The target was the RNA polymerase sigma-24 subunit (ECF subfamily) from Sphingobacteriaceae.

Target sequence: MTQPKTIHIDEINRIKRLKEGCTRTFQDIYTQFRHPVYSYLVKKTQSEENAKEIMQLTFIKFWRYCSHLSSELPITTQLFRITRTCLIDFLREKAHERAVKLSLSHDLSHRIDPELPPLSNLAYEDLIKHLDNLPPIRKKVFYLSKVEGYSNKEIAAQMNISVKTVEDHMTKALKKLRSSIVFPILLIISQF

Starting minibinder sequence: SREELLQSLGPAWFVVMLLDDAPDGPATRAFRRFLKRRLSPEEFETVRDNFDASMLDFIRRQGR

Co-folded model of the target and the binder:
């Protein structure tokens, strides 16, 4: 959750018009944010094609639910919450389609659940193990940053700690996690 | 086997991205370039699907 304690009056007025269904305001929001949303999704999916599809779904969903927008949160905060939801839904749909394809090919030996990843490598399982061993506050900071996509300022506000403290938690988390997975990653690369 | 290695590349790519300095940082870009240079288009798509599956699994295990 993004935490500017107050939002600008102009943004409050834009939210009000969106909640009333103003198409001009929606078009302005689309024009303003289509590129940032697309860029975020390309980085998250590593695919321009998927990013375009998810972006389209994002703005369709934003329009459908604009009457439910909060007047207390910036538009960007609420838009990117919808973006993350659309990303997760897209990933679930792809996982379902993959499981159906595998079952038709007779290669689904029941070791693959539709929503489970392929068998992971040592680096991924080591990551999970070491992440679970982090102090709870550091794990939460890491999760908010890497999974939820919050900035250090947003995390600091949400957890009522300083930005410097958030940075320190991230630095220590990354140092710990990186030291445990470098060797498995290098080993995999060397096989190619 | 090559098939087993390909199955490990998606999760590996996700780990690289997760621990990078930025979502599309230097390590992530280098790993993507490595994959594109060494894999056929079909193999790359399989690895990208496994990357997506790893992200979903991570969210489920860690996000409540």
């Amino acid at each position: 959750m993004t935490q500017p304690k107050t939002i600008h009056i102009d943004e409050i007025n834009r939210i009000k018009r969106l909640k009333e269904g103003c198409t001009r305001t929606f078009q302005d929001i689309y024009t303003q944010f289509r590129h940032p949303v697309y860029s975020y999704l390309v980085k998250k999916t590593q695919s321009e094609e998927n990013a375009k599809e998810i972006m389209q779904l994002t703005f369709i969903k934003f329009w459908r639910y604009c009457s439910h927008l909060s007047s207390e949160l910036p538009i960007t905060t609420q838009l990117f919450r919808i973006t993350r939801t659309c990303l997760i839904d897209f990933l679930r749909e792809k996982a379902h389609e993959r499981a159906v394809k595998l079952s038709l090919s007779h290669d689904l030996s029941h070791r693959i659940d539709p929503e489970l990843p392929p068998l992971s490598n040592l680096a991924y399982e080591d990551l999970i193990k070491h992440l679970d061993n982090l102090p709870p506050i550091r794990k939460k900071v890491f999760y908010l940053s890497k999974v939820e996509g919050y900035s250090n300022k947003e995390i600091a506000a949400q957890m009522n700690i300083s930005v410097k403290t958030v940075e320190d938690h991230m630095t220590k988390a990354l140092k710990k996690l990186r030291s445990s997975i470098v060797f498995p990653i290098l080993l995999i690369i060397s096989q190619f | 086997s090559r098939e087993e290695l390909l199955q490990s590349l998606g999760p590996a790519w996700f780990v690289v991205m997760l621990l990078d300095d930025a979502p599309d940082g230097p390590a992530t870009r280098a790993f993507r370039r490595f994959l594109k240079r060494r894999l056929s288009p079909e193999e790359f798509e399989t690895v990208r699907d496994n990357f997506d599956a790893s992200m979903l699994d991570f969210i489920r295990r860690q996000g409540r």

All structures and binding outcomes described here were computed, not measured.

## Mutant 1: R2Y

With R2Y, the binder ranked far worse than the starting design, which served as the first reference. Arg2, in helix 1, had only grazed target Phe192, and the mutant could not be placed reliably on the target. So marginal a contact did not explain the loss.

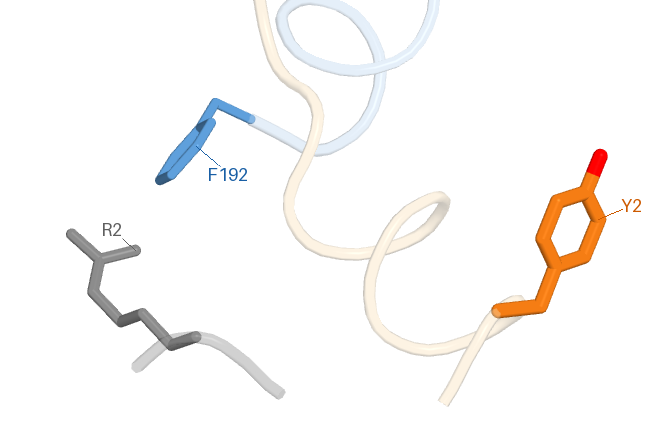
R2Y overlaid on the reference pose near target Phe192, with the old side chain gray, the new one orange and target residues blue. Each close-up shows one of several predicted models, with close polar atoms joined by dashes; the discussion ignores those that don't recur across predictions.

## Mutant 2: L19E

L19E was predicted to destabilize the complex severely. Leu19 of helix 1 had nestled against target Leu127, Phe142, Leu177, Arg178 and Ile181, with a backbone hydrogen bond to Arg178. Glutamate gave no dependable binding mode, probably because burying a charge in this largely nonpolar pocket was too costly.

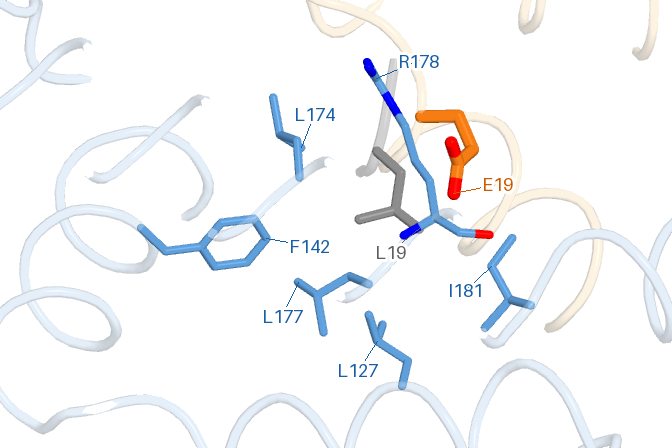
L19E overlaid on the reference pose among target Leu127, Phe142, Leu177, Arg178 and Ile181.

## Mutant 3: Q7M

Predicted affinity was essentially unchanged by Q7M, and the reference was kept. Gln7 in helix 1 had brushed target Leu119, while methionine found no lasting partner, suggesting that neither contributed much.

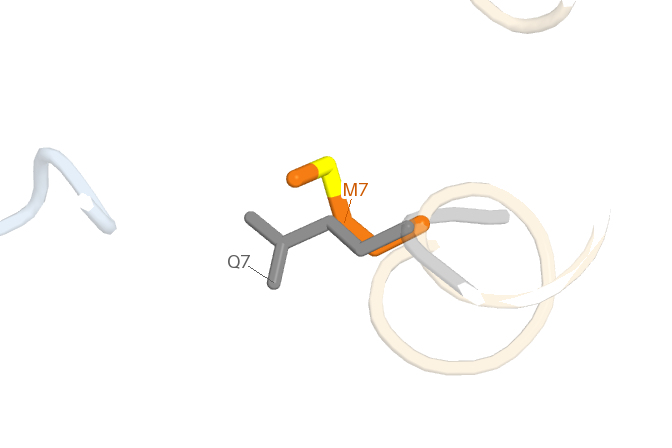
Q7M, with no target residue close enough to draw.

## Mutant 4: L18W

L18W sharply decreased predicted affinity. Leu18 in helix 1 had lain against target Leu127, Phe142 and Lys146, its backbone hydrogen-bonded to the lysine. Tryptophan left the binder's placement uncertain, perhaps because its rigid indole, though hydrophobic, was too large for the site.

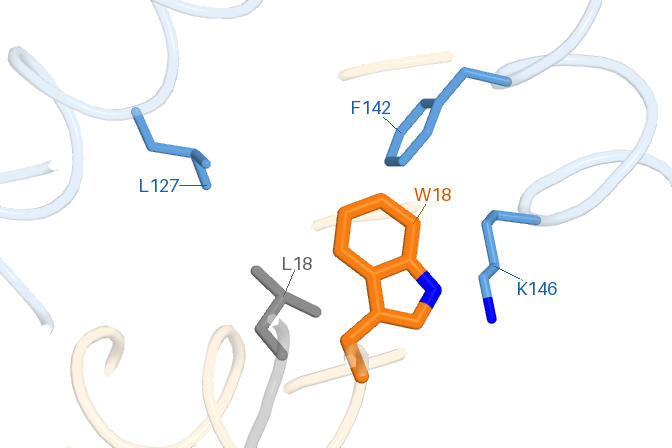
L18W beside target Leu127, Phe142 and Lys146.

## Mutant 5: L19K

The L19K mutant ranked far worse, with no convincing docked arrangement. Both charges had now fared badly in place of binder Leu19, implying that the pocket around target Phe142, Leu177 and Ile181 called for a nonpolar occupant. Repulsion from target Arg178 may have added to lysine's penalty.

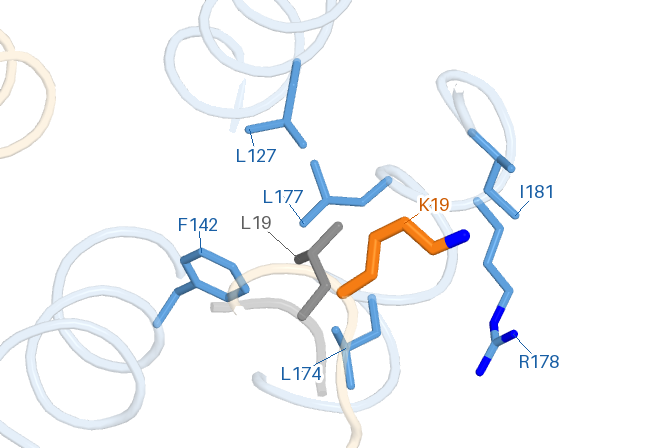
L19K among target Leu127, Phe142, Leu177, Arg178 and Ile181.

## Mutant 6: R38I

R38I was expected neither to help nor to hurt, and was not retained. Arg38 in helix 2 had hydrogen-bonded to the backbone of target Phe192, whereas isoleucine rested against that residue. Binder Leu18 also lost contact with target Phe142. The new packing may have roughly offset these losses.

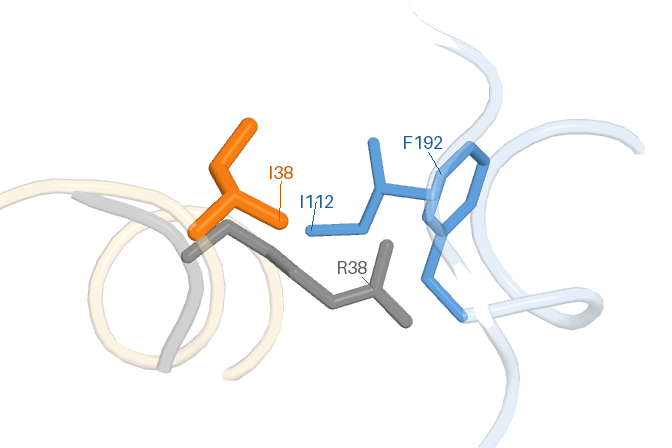
R38I near target Ile112 and Phe192, with the old binder overlaid on the new pose.

## Mutant 7: N50A

N50A ranked level with the reference, which stayed in place. The binder's Asn50, in helix 3, had barely reached target Arg98, and alanine made no persistent contact. The amide appeared dispensable in this design.

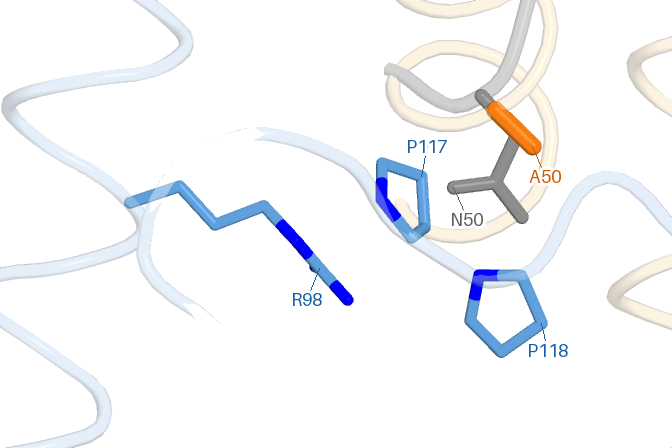
N50A near target Arg98, Pro117 and Pro118.

## Mutant 8: L5G

A large decrease in predicted affinity followed L5G. Leu5 in helix 1 had packed against target Gln191 and Phe192, and the mutant had no well-defined pose. Glycine removed that packing surface and, being flexible, may also have loosened the helix.

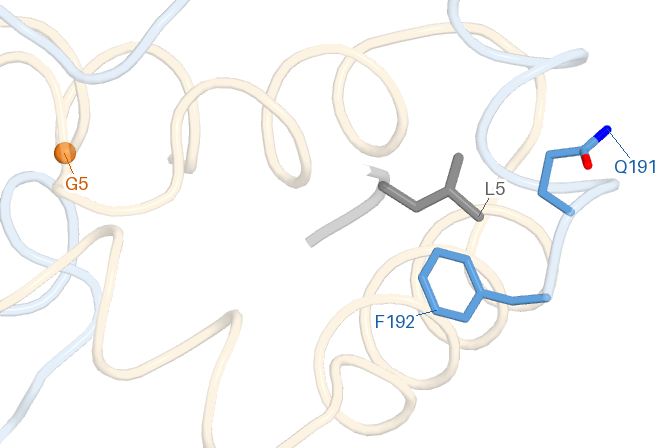
L5G overlaid on the reference pose beside target Gln191 and Phe192.

## Mutant 9: A12G

A12G was predicted to destabilize the complex greatly. Ala12 in helix 1 had made only glancing contact with target Asn121, Ile185 and Ile188, yet deleting its methyl group left no reliable binding mode. Glycine's poor helix propensity offered a plausible explanation, as did a small gap at the interface.

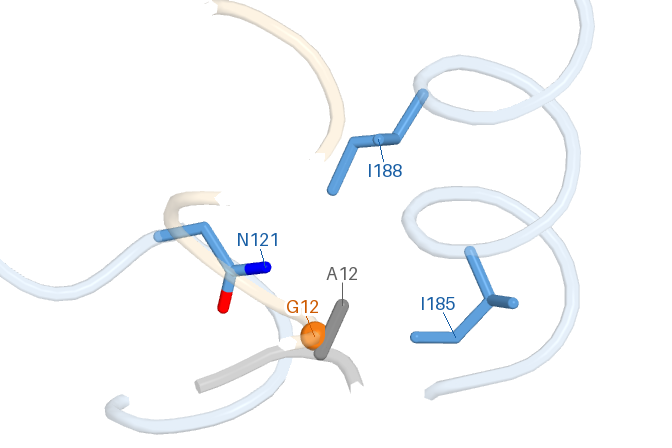
A12G overlaid on the reference pose near target Asn121, Ile185 and Ile188.

## Mutant 10: L6Q

L6Q was expected to hurt considerably. Leu6 in helix 1 had merely skimmed target Phe192, so its contacts did not account for the mutant's uncertain placement. The leucine may instead have supported the binder's own fold in a way that polar glutamine could not.

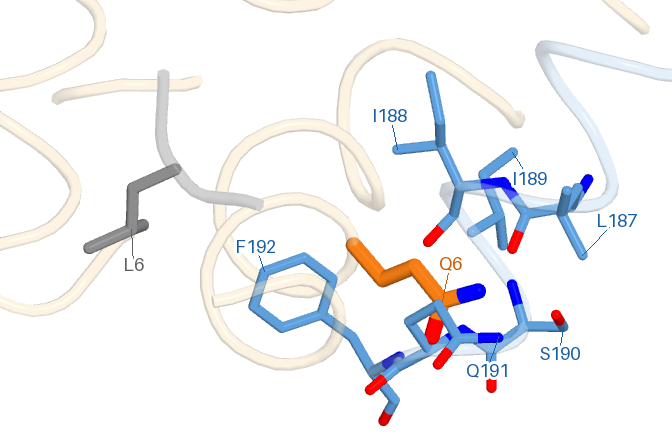
L6Q overlaid on the reference pose alongside target Leu187 through Phe192.

## Mutant 11: D52Y

D52Y increased predicted affinity, and this mutant became the reference. Aspartate at this helix 3 position had touched target Leu91 and formed a salt bridge with Lys94. Tyrosine gave up the ion pair but packed against target Thr45, Phe90, Leu91 and Lys94, and hydrogen-bonded to the Thr45 backbone and the target's Asn50. A broad ring with a polar tip apparently suited this mixed surface better than a short carboxylate.

Elsewhere, binder Asp24 and Arg48 gained hydrogen bonds to target Gln46, while binder Leu18 lost its packing against target Phe142.

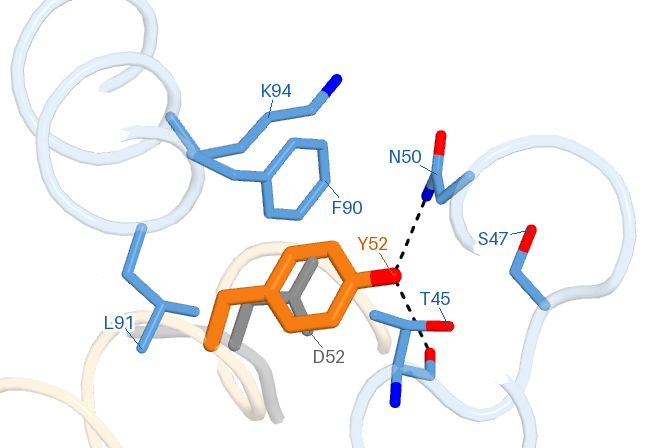
D52Y among target Thr45, Ser47, Asn50, Phe90, Leu91 and Lys94.

## Mutant 12: Q62Y

Added to D52Y, Q62Y was predicted to stabilize the complex further, making the double mutant the reference. Gln62 in helix 3 had leaned on target Tyr143 alone. Tyrosine kept that contact, reached target Ile128, Leu131, Asp132 and Lys139, and hydrogen-bonded to Asp132 and the Ile128 backbone. The gain again seemed to come from combining wider packing with polar anchoring.

Binder Asp20 and Ser54 also acquired backbone hydrogen bonds to target Arg178 and Tyr124, respectively, and binder Arg38 settled against target Phe192. Binder Val15 and Leu19 no longer packed against target Leu127.

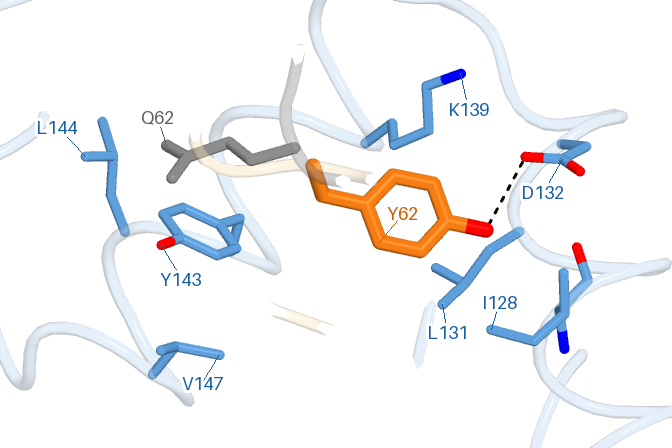
Q62Y among target Ile128, Leu131, Asp132, Lys139 and Tyr143.

## Mutant 13: R48M

R48M ranked about the same as the double mutant and was set aside. Arg48 in helix 3 had contacted target Ser47 and hydrogen-bonded to the Gln46 backbone. Methionine simply lay against Gln46, suggesting that the hydrogen bond was replaceable.

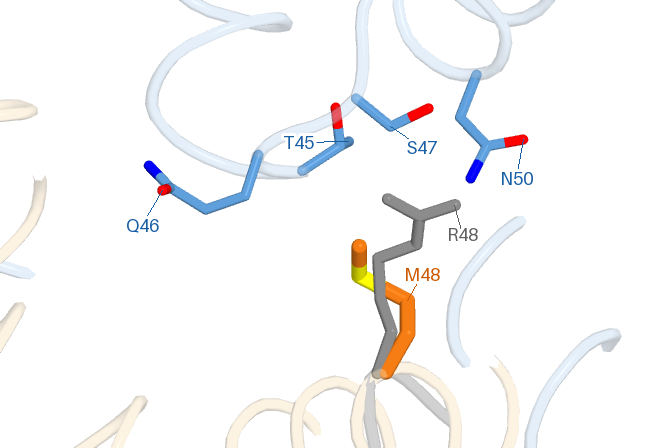
R48M near target Thr45, Gln46, Ser47 and Asn50.

## Mutant 14: V16M

The predicted stability of the complex held steady with V16M, which was not carried forward. Both valine and methionine at this helix 1 position contacted target Ile185, and binder Leu18 gained packing against target Lys146. The site seemed to accept a longer nonpolar chain without rewarding it.

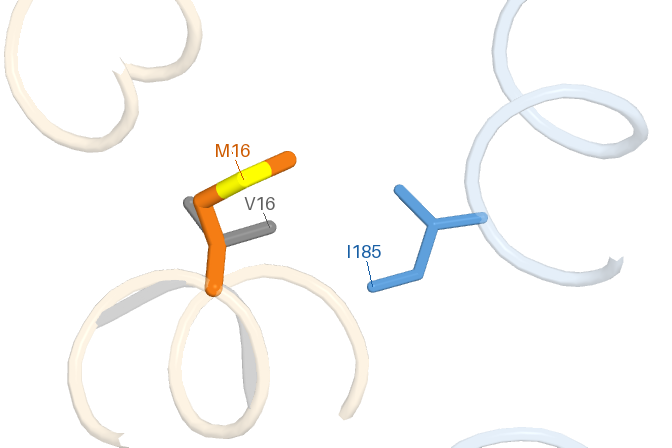
V16M beside target Ile185.

## Mutant 15: P23E

P23E made no appreciable difference to predicted affinity, so the reference stood. Pro23, in a binder loop, had rested against target Lys43. Glutamate preserved this contact and added a salt bridge to target Lys44, whose benefit may have been cancelled by desolvation or a more flexible loop.

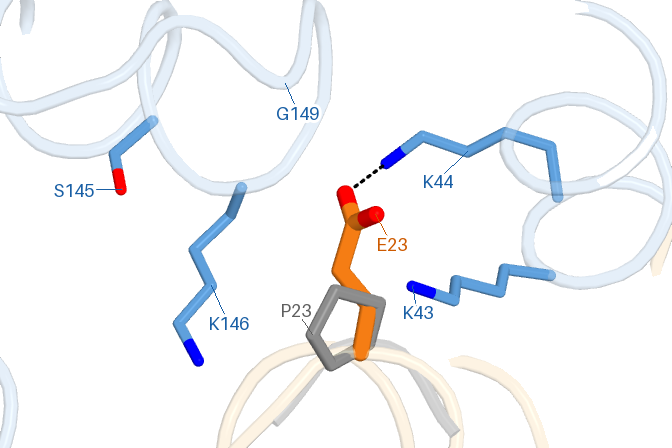
P23E near target Lys43, Lys44 and Lys146.

## What the predictions favored

The best design carried D52Y and Q62Y and ranked far better than the start, with a confidently predicted interface.

Final sequence: SREELLQSLGPAWFVVMLLDDAPDGPATRAFRRFLKRRLSPEEFETVRDNFYASMLDFIRRYGR

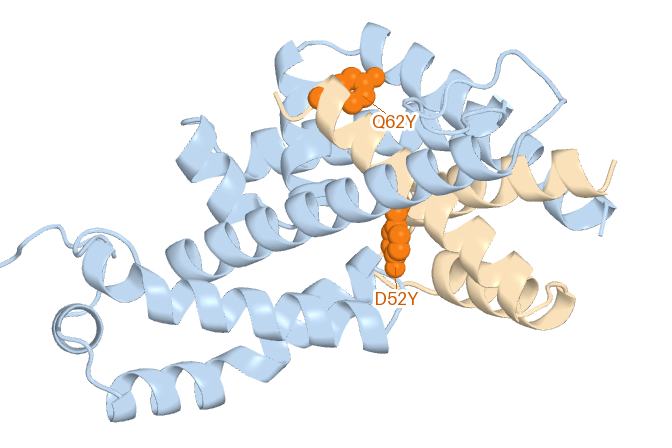
The final complex, with the target pale blue, the binder pale orange and the D52Y and Q62Y side chains as orange spheres.

In helix 1, the predictions favored leucine at binder positions 5, 18 and 19, facing largely hydrophobic target surfaces, and the retention of Arg2, Leu6 and Ala12 despite their sparse contacts. In helix 3, they favored tyrosine at positions 52 and 62, where one residue could both pack and hydrogen-bond. Binder Phe31, Phe34, Phe58 and Ile59 supplied further modelled packing but were never varied, while the substitutions tried at 7, 16, 23, 38, 48 and 50 were neutral. The changes to avoid, on these predictions, were either charge at 19, tryptophan at 18, glycine at 5 or 12, glutamine at 6 and tyrosine at 2.